Researcher: The surface this nanobody covers is a mostly helical patch, edged by a loop, on the ethyl tert-butyl ether degradation protein EthD from Streptomyces.

The target sequence is: MARYLLAVHTRPTPGMESEYHRWYDAFHLNEVLQVPDFVAAERYSLVESDRSPVLGDTSHLAVFTVASDDIGATMSAFRDAQKSMTRPACLDADSVTLSWWRPLTNPVSPAVTGHA

The starting nanobody is: DVQLVESGGGLVQAGGSLRLSCAASGFTFSDYYMYWGRQAPGKGREWVSGILPDGSSTAYAKSVKGRFTISRDNAKNTLYLQMNNLKPEDTALYYCARDSDEPGGPDYWGQGTQVTVSS

The predicted pose of the binder on its target:
Amino acid sequence: MARYLLAVHTRPTPGMESEYHRWYDAFHLNEVLQVPDFVAAERYSLVESDRSPVLGDTSHLAVFTVASDDIGATMSAFRDAQKSMTRPACLDADSVTLSWWRPLTNPVSPAVTGHA
Amino acid sequence: DVQLVESGGGLVQAGGSLRLSCAASGFTFSDYYMYWGRQAPGKGREWVSGILPDGSSTAYAKSVKGRFTISRDNAKNTLYLQMNNLKPEDTALYYCARDSDEPGGPDYWGQGTQVTVSS
């Protein structure tokens, strides 16, 4: 079973930021995690800098960890599940961008990278 | 003071049904996302089902989808969980919970009601 990430960039509808965060945290993360092979989720907000213009004025990232033997089937199951998911007014529907990622390395850390 | 009081648990044979209730007070119930969670002996807490503030959409854990139904009555400040076709693996302490007032803050939950399913 191989590990993958689904990265989802979104932003709230202007003026509905509190509702957007509540919906995402209390409801949406959990409904996505019920899709087969989805095993974990974590959310991030953008730390703005002069080098990171990404999806409009503000952007938020949800990262889902996926463990799958057939990523194509998992991607299809996610697409099917999305068809029944409510798109609330607090989500700027035009902001939604998603991408699937395969790891190129095992985890690397300073304590492991020394040379023998 | 936020209070959530669960009831309706008990001992039931496999294949049976139970209906859990959660009485809410101390906040405007209709403004909040509500959910049920459960904790089986020796296991961590598991999210079971959630519902939007107005009741217009629901979501379920894969292990209970098709068997459990979450609902709410905003006029009575009450959350429900109808549990059908119960299995021994559904044995757990069931909690209702309310979303935090602040991003990243702790959720509120009640003391729970025990559900025990015999084979």
């Amino acid at each position: 079973m191989a590990r993958y990430l689904l990265a989802v960039h979104t932003r709230p509808t202007p003026g509905m930021e509190s509702e957007y965060h509540r919906w995402y945290d209390a409801f949406h993360l959990n409904e996505v995690l019920q899709v087969p092979d989805f095993v974990a989720a974590e959310r991030y907000s953008l730390v703005e800098s002069d080098r990171s213009p990404v999806l409009g004025d503000t952007s938020h990232l949800a990262v889902f960890t996926v463990a799958s033997d057939d990523i194509g089937a998992t991607m299809s199951a996610f697409r099917d599940a999305q068809k029944s998911m409510t798109r609330p007014a607090c989500l700027d529907a035009d902001s939604v961008t998603l991408s699937w990622w395969r790891p190129l390395t095992n985890p690397v850390s300073p304590a492991v990278t020394g040379h023998a | 003071d936020v209070q959530l009081v669960e009831s309706g648990g008990g001992l039931v044979q496999a294949g049976g049904s139970l209906r859990l209730s959660c009485a809410a007070s101390g906040f405007t119930f209709s403004d909040y996302y509500m959910y049920w969670g459960r904790q089986a002996p020796g296991k961590g807490r598991e999210w079971v089902s959630g519902i939007l503030p107005d009741g217009s959409s629901t979501a379920y854990a894969k292990s209970v989808k098709g068997r459990f139904t979450i609902s709410r009555d905003n006029a009575k400040n009450t959350l429900y969980l109808q549990m059908n076709n119960l299995k021994p693996e559904d044995t757990a302490l069931y909690y209702c919970a309310r979303d935090s007032d602040e991003p990243g803050g702790p959720d509120y939950w009640g003391q729970g009601t025990q559900v025990t399913v015999s084979s």

How do they meet?

Modeller: Nothing here is measured in a lab; every structure and outcome comes from a computational prediction. The nanobody's Tyr33 lies against target Arg22, Trp23, Ala26 and Phe27. Its CDR2 covers target Phe27, Glu31 and Thr86, its CDR3 reaches Ala26, and its framework meets Asn30 and Gln34.

Researcher: Briefly, what do the nanobody replacements serine 57 to alanine and aspartate 99 to proline do for binding?

Modeller: They are predicted to improve it. In CDR2, position 57 gives up its hydrogen bond to target Thr86. In CDR3, proline keeps the contact with target Ala26 and adds Arg22. Either replacement could be responsible. This mutant becomes the parent, the best design so far, on which we build.

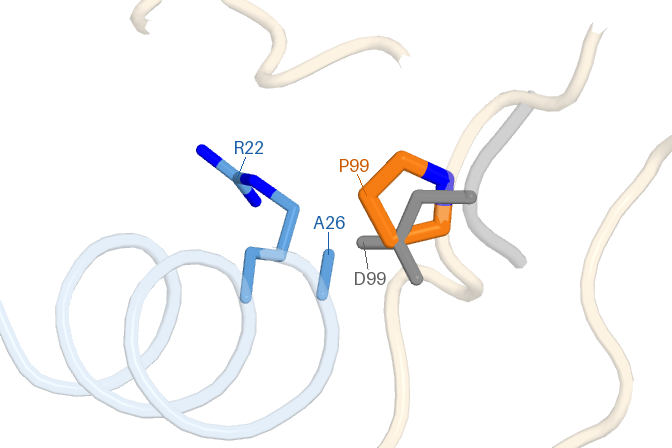
Aspartate 99 to proline beside Arg22 and Ala26, with the old side chain gray, the new one orange and target residues blue. In every panel, a dashed line is a polar contact in that particular model; the text goes by what most predictions agree on, which may be fewer bonds.

Researcher: Does leucine 52 to methionine, with alanine 57 back to serine, favour or disfavour binding?

Modeller: Neither, as modelled, so the parent stays. Ser57 regains its hydrogen bond to target Thr86, while Met52 in CDR2 keeps target Phe27 but loses Thr86. The two may offset each other.

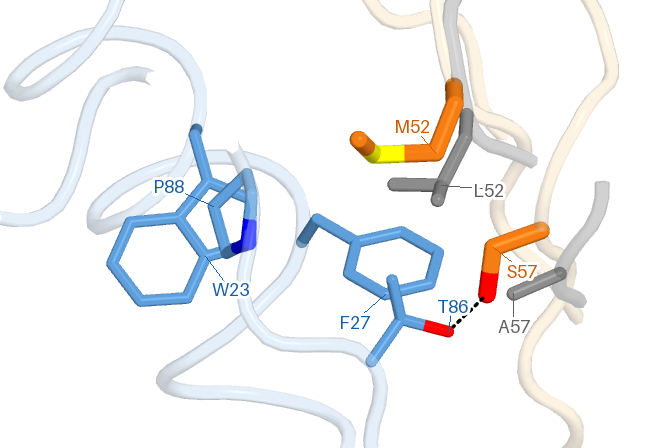
Leucine 52 to methionine and alanine 57 to serine, near target Phe27 and Thr86.

Researcher: Is tyrosine 33 to glycine, with alanine 57 to lysine, favourable or unfavourable?

Modeller: Highly favourable in the prediction, and this is the new parent. CDR1 loses the tyrosine's contacts, but its Asp31 gains a backbone hydrogen bond to target Arg22. Lys57 rests on target Phe27 and Thr86, which alanine only grazes, and hydrogen-bonds to the Ser84 backbone. This mutant alone cannot divide the credit.

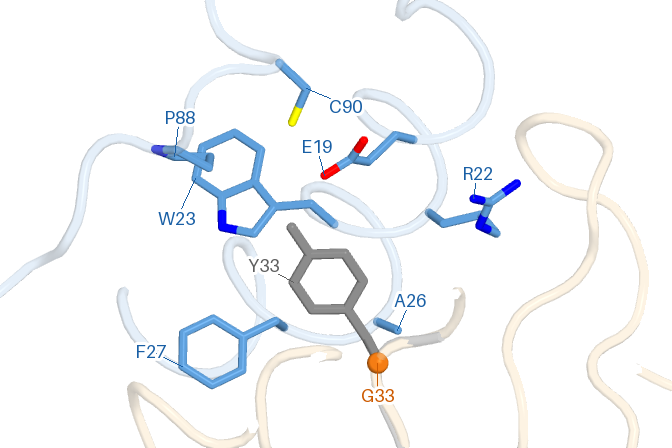
Tyrosine 33 to glycine, near target Arg22, Trp23, Ala26 and Phe27.

Researcher: Does proline 99 to asparagine compromise binding relative to the parent?

Modeller: Yes, it is predicted to compromise it severely. No reliable pose emerges, so there are no new contacts to read. Proline's rigid ring may shape CDR3 to fit target Arg22 and Ala26.

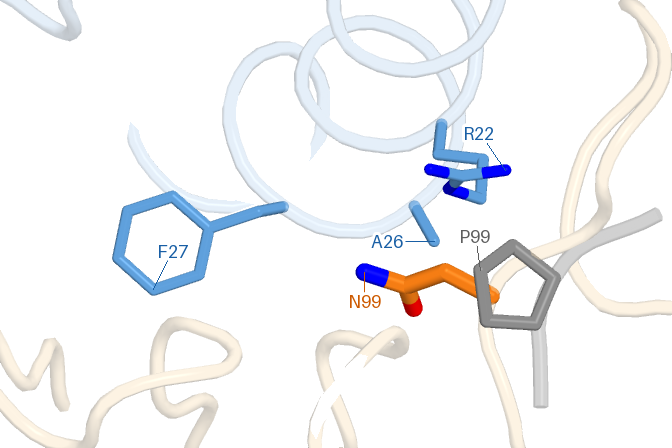
Proline 99 to asparagine, near target Arg22, Ala26 and Phe27.

Researcher: True or false: lysine 57 to leucine with proline 99 to alanine would outperform the parent.

Modeller: False, it is expected to underperform badly. Its placement is uncertain. Leucine cannot make lysine's side-chain hydrogen bond and alanine lacks proline's ring, but their effects cannot be separated here.

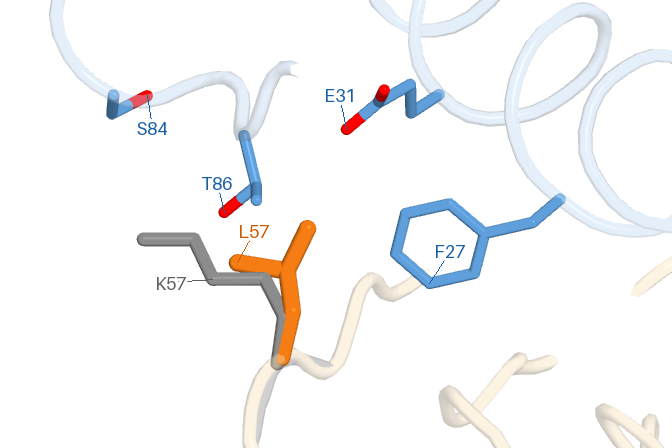
Lysine 57 to leucine, laid onto the parent's pose near target Phe27, Ser84 and Thr86.

Researcher: Tell me if glycine 33 back to tyrosine compromises binding.

Modeller: Yes, predicted binding falls sharply. The ring again lies against target Arg22, Trp23 and Phe27, but binder Asp31 loses its backbone hydrogen bond to Arg22. This isolates the value of Gly33: the empty space probably lets CDR1 settle against the helix.

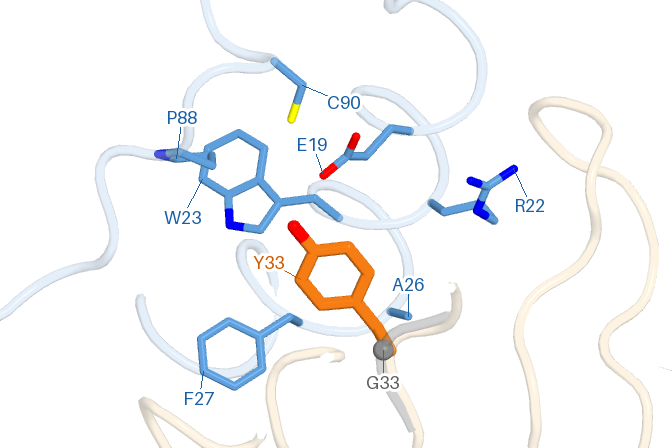
Glycine 33 to tyrosine, near target Arg22, Trp23 and Phe27.

Researcher: Briefly, how does binding fare with glycine 50 to glutamate and proline 99 to glycine?

Modeller: It is greatly impaired in the prediction, with no dependable pose. Gly50 in CDR2 just brushes target Phe27, so glutamate may crowd that ring, while Gly99 may loosen CDR3. Either could be to blame.

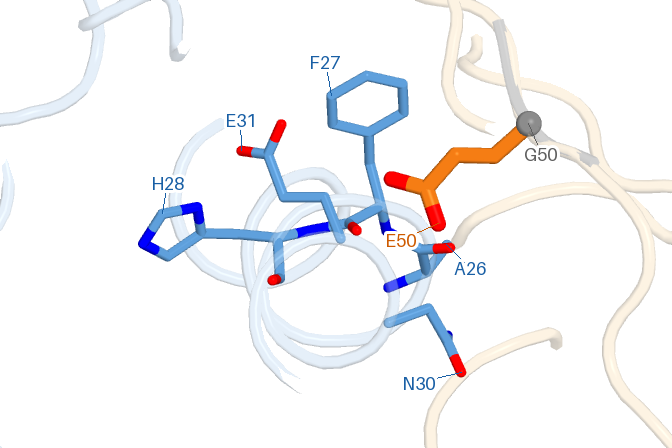
Glycine 50 to glutamate, laid onto the parent's pose near target Phe27, Asn30 and Glu31.

Researcher: Comment on whether glycine 50 to isoleucine favours or disfavours binding.

Modeller: It strongly disfavours predicted binding, and the nanobody cannot be placed with confidence. A hydrophobic side chain would ordinarily suit target Phe27, so lack of room is the likelier problem.

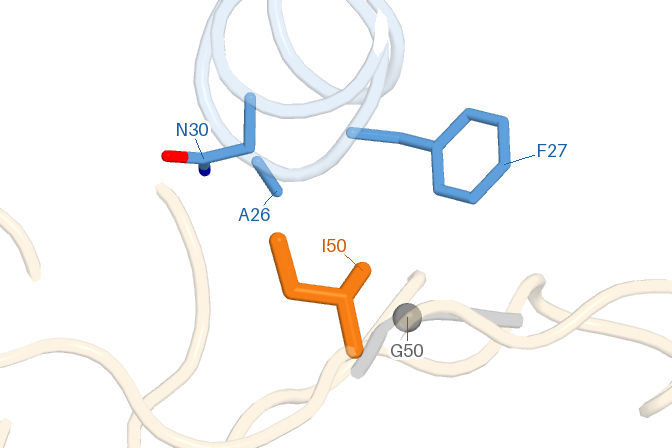
Glycine 50 to isoleucine, near target Ala26, Phe27 and Asn30.

Researcher: State whether leucine 52 to alanine is favourable or unfavourable.

Modeller: Unfavourable, as computed. Leucine sits against target Phe27, whereas alanine hardly reaches it, probably leaving the aromatic ring less well covered.

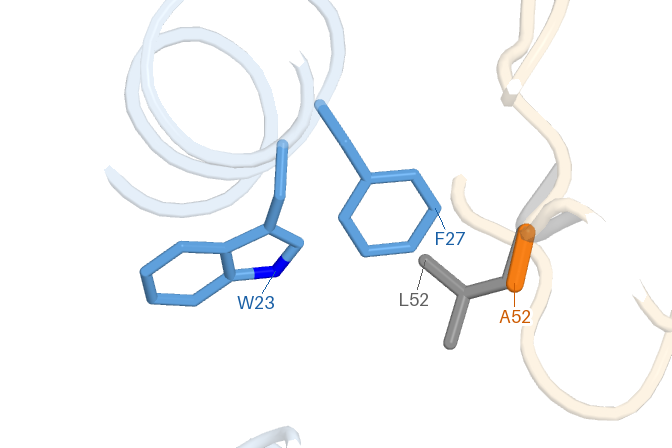
Leucine 52 to alanine, near target Trp23 and Phe27.

Researcher: Does tyrosine 35 to tryptophan compromise binding relative to the parent?

Modeller: Yes, modelled binding is weaker. Both rings at this CDR1 position rest on target Ala26, so the contacts don't explain the drop.

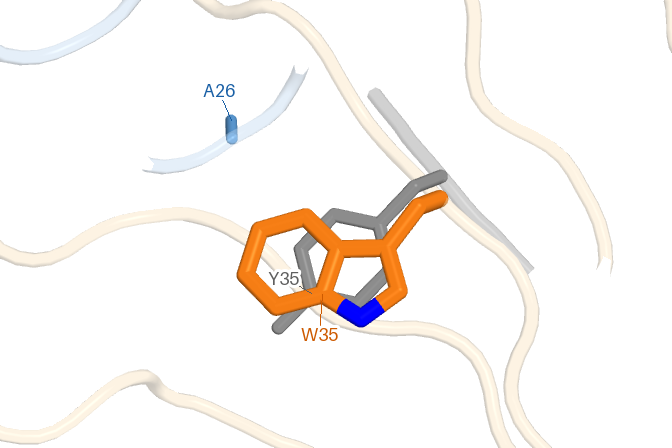
Tyrosine 35 to tryptophan, beside target Ala26.

Researcher: True or false: tyrosine 35 to methionine with proline 99 to isoleucine would beat the parent.

Modeller: False, it is predicted to fall far short, without a trustworthy pose. Both original residues meet target Ala26. Hydrophobic character alone seems insufficient for the pair, though neither replacement can be singled out.

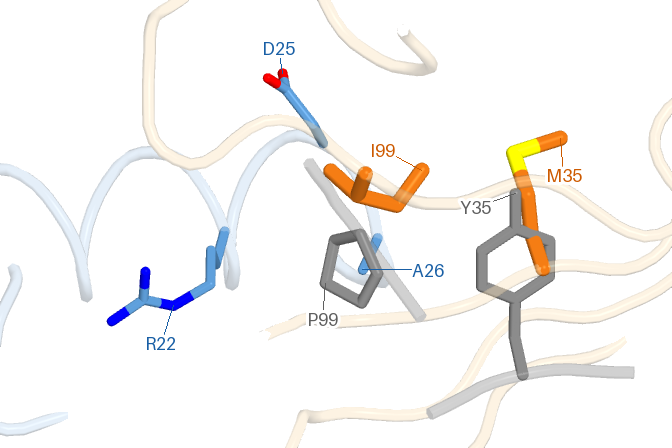
Proline 99 to isoleucine and tyrosine 35 to methionine, near target Arg22, Asp25 and Ala26.

Researcher: Tell me if proline 99 to serine compromises binding.

Modeller: Yes, it is expected to weaken it. Serine keeps the contact with target Ala26 but loses Arg22, which fits the idea that proline supplies both packing and loop shape.

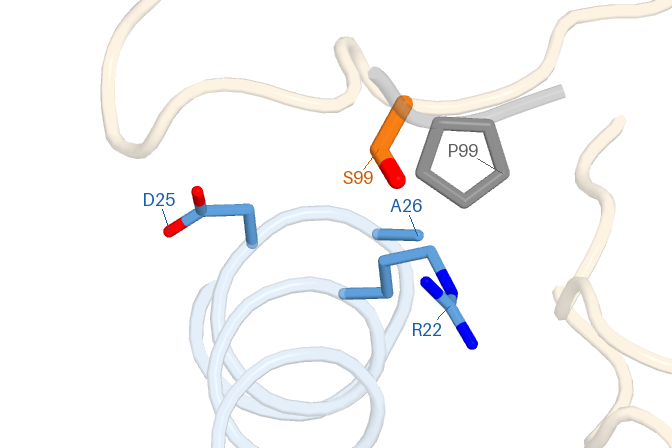
Proline 99 to serine, near target Arg22, Asp25 and Ala26.

Researcher: Briefly: threonine 58 to serine and binding?

Modeller: No appreciable predicted effect, so threonine stays. Either residue at this CDR2 position only skims target Phe27, and the methyl group seems dispensable.

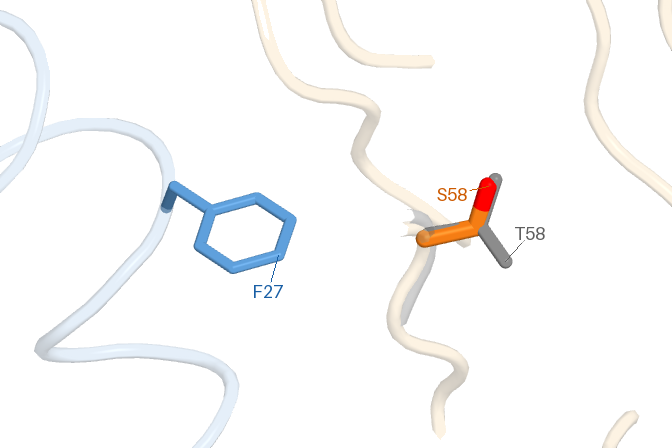
Threonine 58 to serine, near target Phe27.

Researcher: Does tyrosine 32 to tryptophan, with threonine 58 to isoleucine, favour or disfavour binding?

Modeller: It heavily disfavours modelled binding. Position 32 in CDR1 still leans on target Arg22, and position 58 still grazes target Phe27. However, Arg22 loses its backbone hydrogen bond with binder Asp31 and its salt bridge with binder Asp101. The larger ring may disturb that arrangement, though isoleucine could contribute.

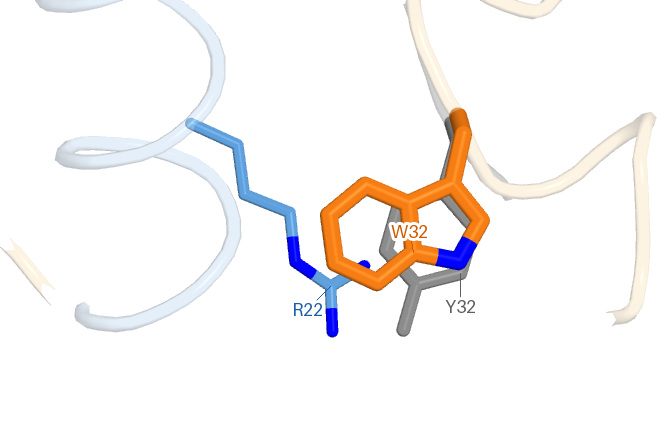
Tyrosine 32 to tryptophan, beside target Arg22.

Researcher: Is lysine 57 to glycine favourable or unfavourable?

Modeller: Favourable in the prediction, making this the new parent. The hydrogen bond to target Ser84 goes, and glycine scarcely meets Phe27 or Thr86, but binder Leu52 regains its contact with Thr86. Removing a long, flexible side chain may let CDR2 sit more comfortably.

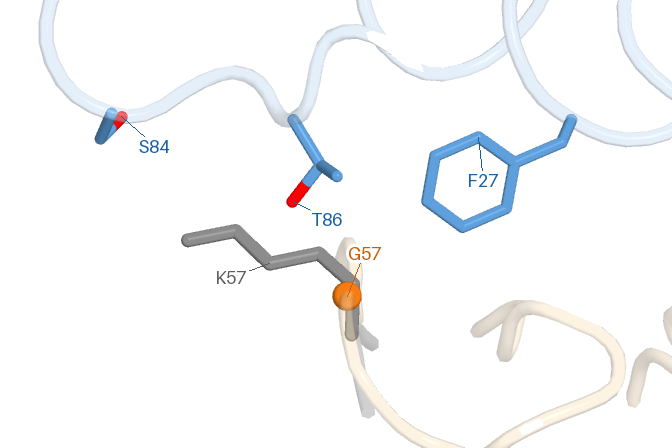
Lysine 57 to glycine, near target Phe27, Ser84 and Thr86.

Researcher: Does aspartate 101 to tryptophan compromise binding relative to this parent?

Modeller: Yes, the predicted loss is large. CDR3 trades its salt bridge with target Arg22 for glancing contact with Ser18 and Arg22, and binder Pro99 also loses its hold on the arginine. A neutral ring apparently cannot stand in for the negative charge.

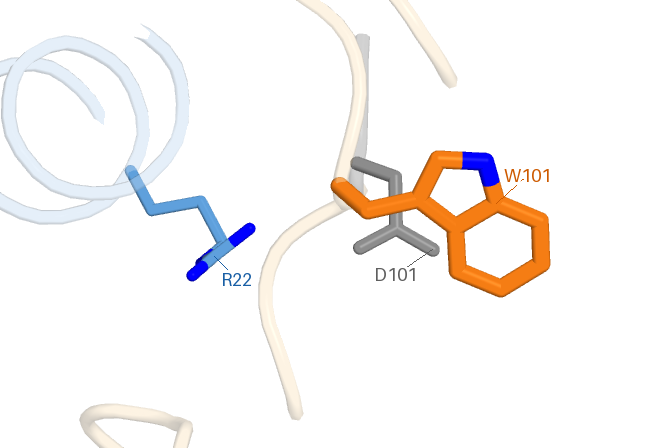
Aspartate 101 to tryptophan, beside target Arg22.

Researcher: True or false: glycine 33 to tyrosine with glycine 57 to arginine would outperform the parent.

Modeller: False, it is computed to do far worse. Arg57 lies against target Phe27 and Met85, forms a salt bridge with Glu31 and hydrogen-bonds to the Ser84 backbone, while binder Tyr33 recovers its earlier contacts. Yet binder Asp31, Tyr35 and Leu52 lose their contacts with target Arg22, Ala26 and Thr86, respectively. Tyrosine, harmful alone, is the likely cause; arginine's own effect is unknown.

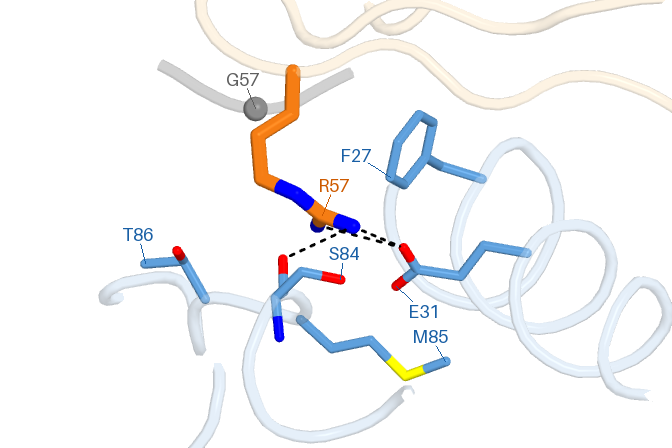
Glycine 57 to arginine, near target Phe27, Glu31, Ser84 and Met85.

Researcher: Tell me if tyrosine 32 to glutamate compromises binding.

Modeller: Yes, predicted binding is compromised. Glutamate keeps the contact with target Arg22 and adds a salt bridge, but binder Asp31 and Asp101 lose their bonds to that arginine. The new charge may compete with the existing partners.

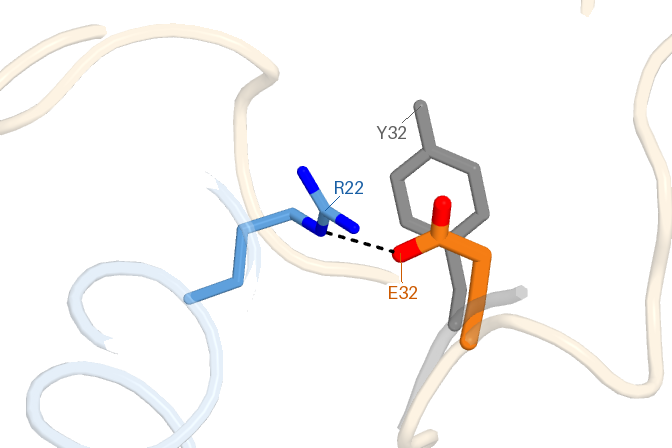
Tyrosine 32 to glutamate, beside target Arg22.

Researcher: Briefly, what about glycine 50 to isoleucine with proline 103 to asparagine?

Modeller: Predicted binding is badly impaired, and no convincing pose appears. In the parent, Pro103 of CDR3 rests on target His21. Because Ile50 is very damaging alone, this says little about position 103.

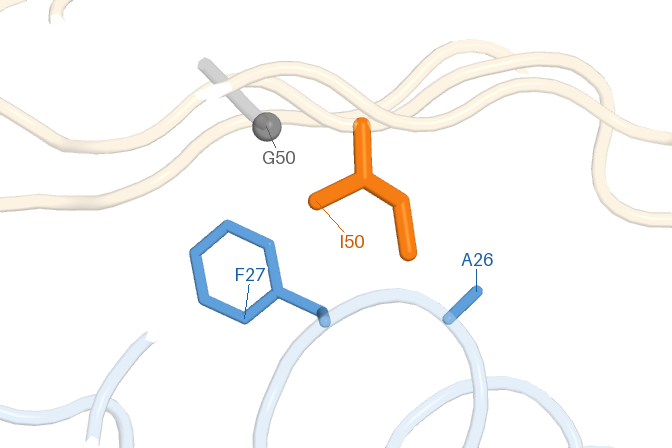
Glycine 50 to isoleucine, near target Ala26 and Phe27.

Researcher: Which design is best overall?

Modeller: The one carrying tyrosine 33 to glycine, serine 57 to glycine and aspartate 99 to proline. It is predicted to bind far better than the start, with a confidently modelled interface.

Its sequence is: DVQLVESGGGLVQAGGSLRLSCAASGFTFSDYGMYWGRQAPGKGREWVSGILPDGSGTAYAKSVKGRFTISRDNAKNTLYLQMNNLKPEDTALYYCARPSDEPGGPDYWGQGTQVTVSS

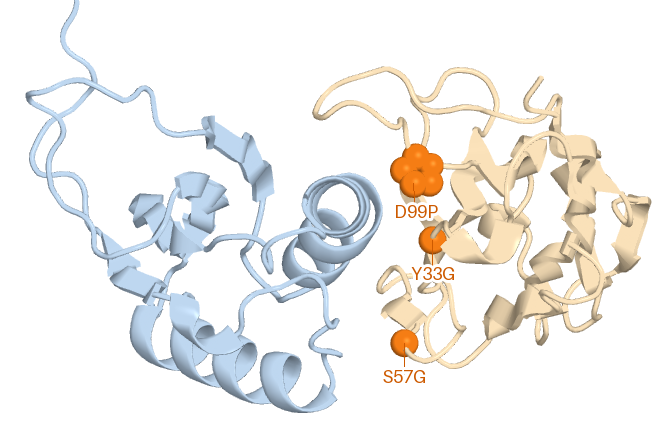
The final complex, with the target pale blue, the nanobody pale orange and side chains that differ from the start as orange spheres.

Researcher: What does this target want from a binder?

Modeller: The predictions favour surrounding target Arg22 with a backbone hydrogen bond from Asp31, the rings of Tyr32 and Pro99, and the negative charge of Asp101. They favour Tyr35 against target Ala26, and a sizeable hydrophobic side chain, such as Leu52, over target Phe27. Binder Trp47, Ala59, Lys62 and Pro103 complete the interface, though none is varied alone.

They also favour space, with glycine at binder positions 33, 50 and 57. Avoid bulk at 33 and 50, replacing Pro99, or losing the charge at 101. Above all, avoid adding contacts that cost target Arg22 its existing partners.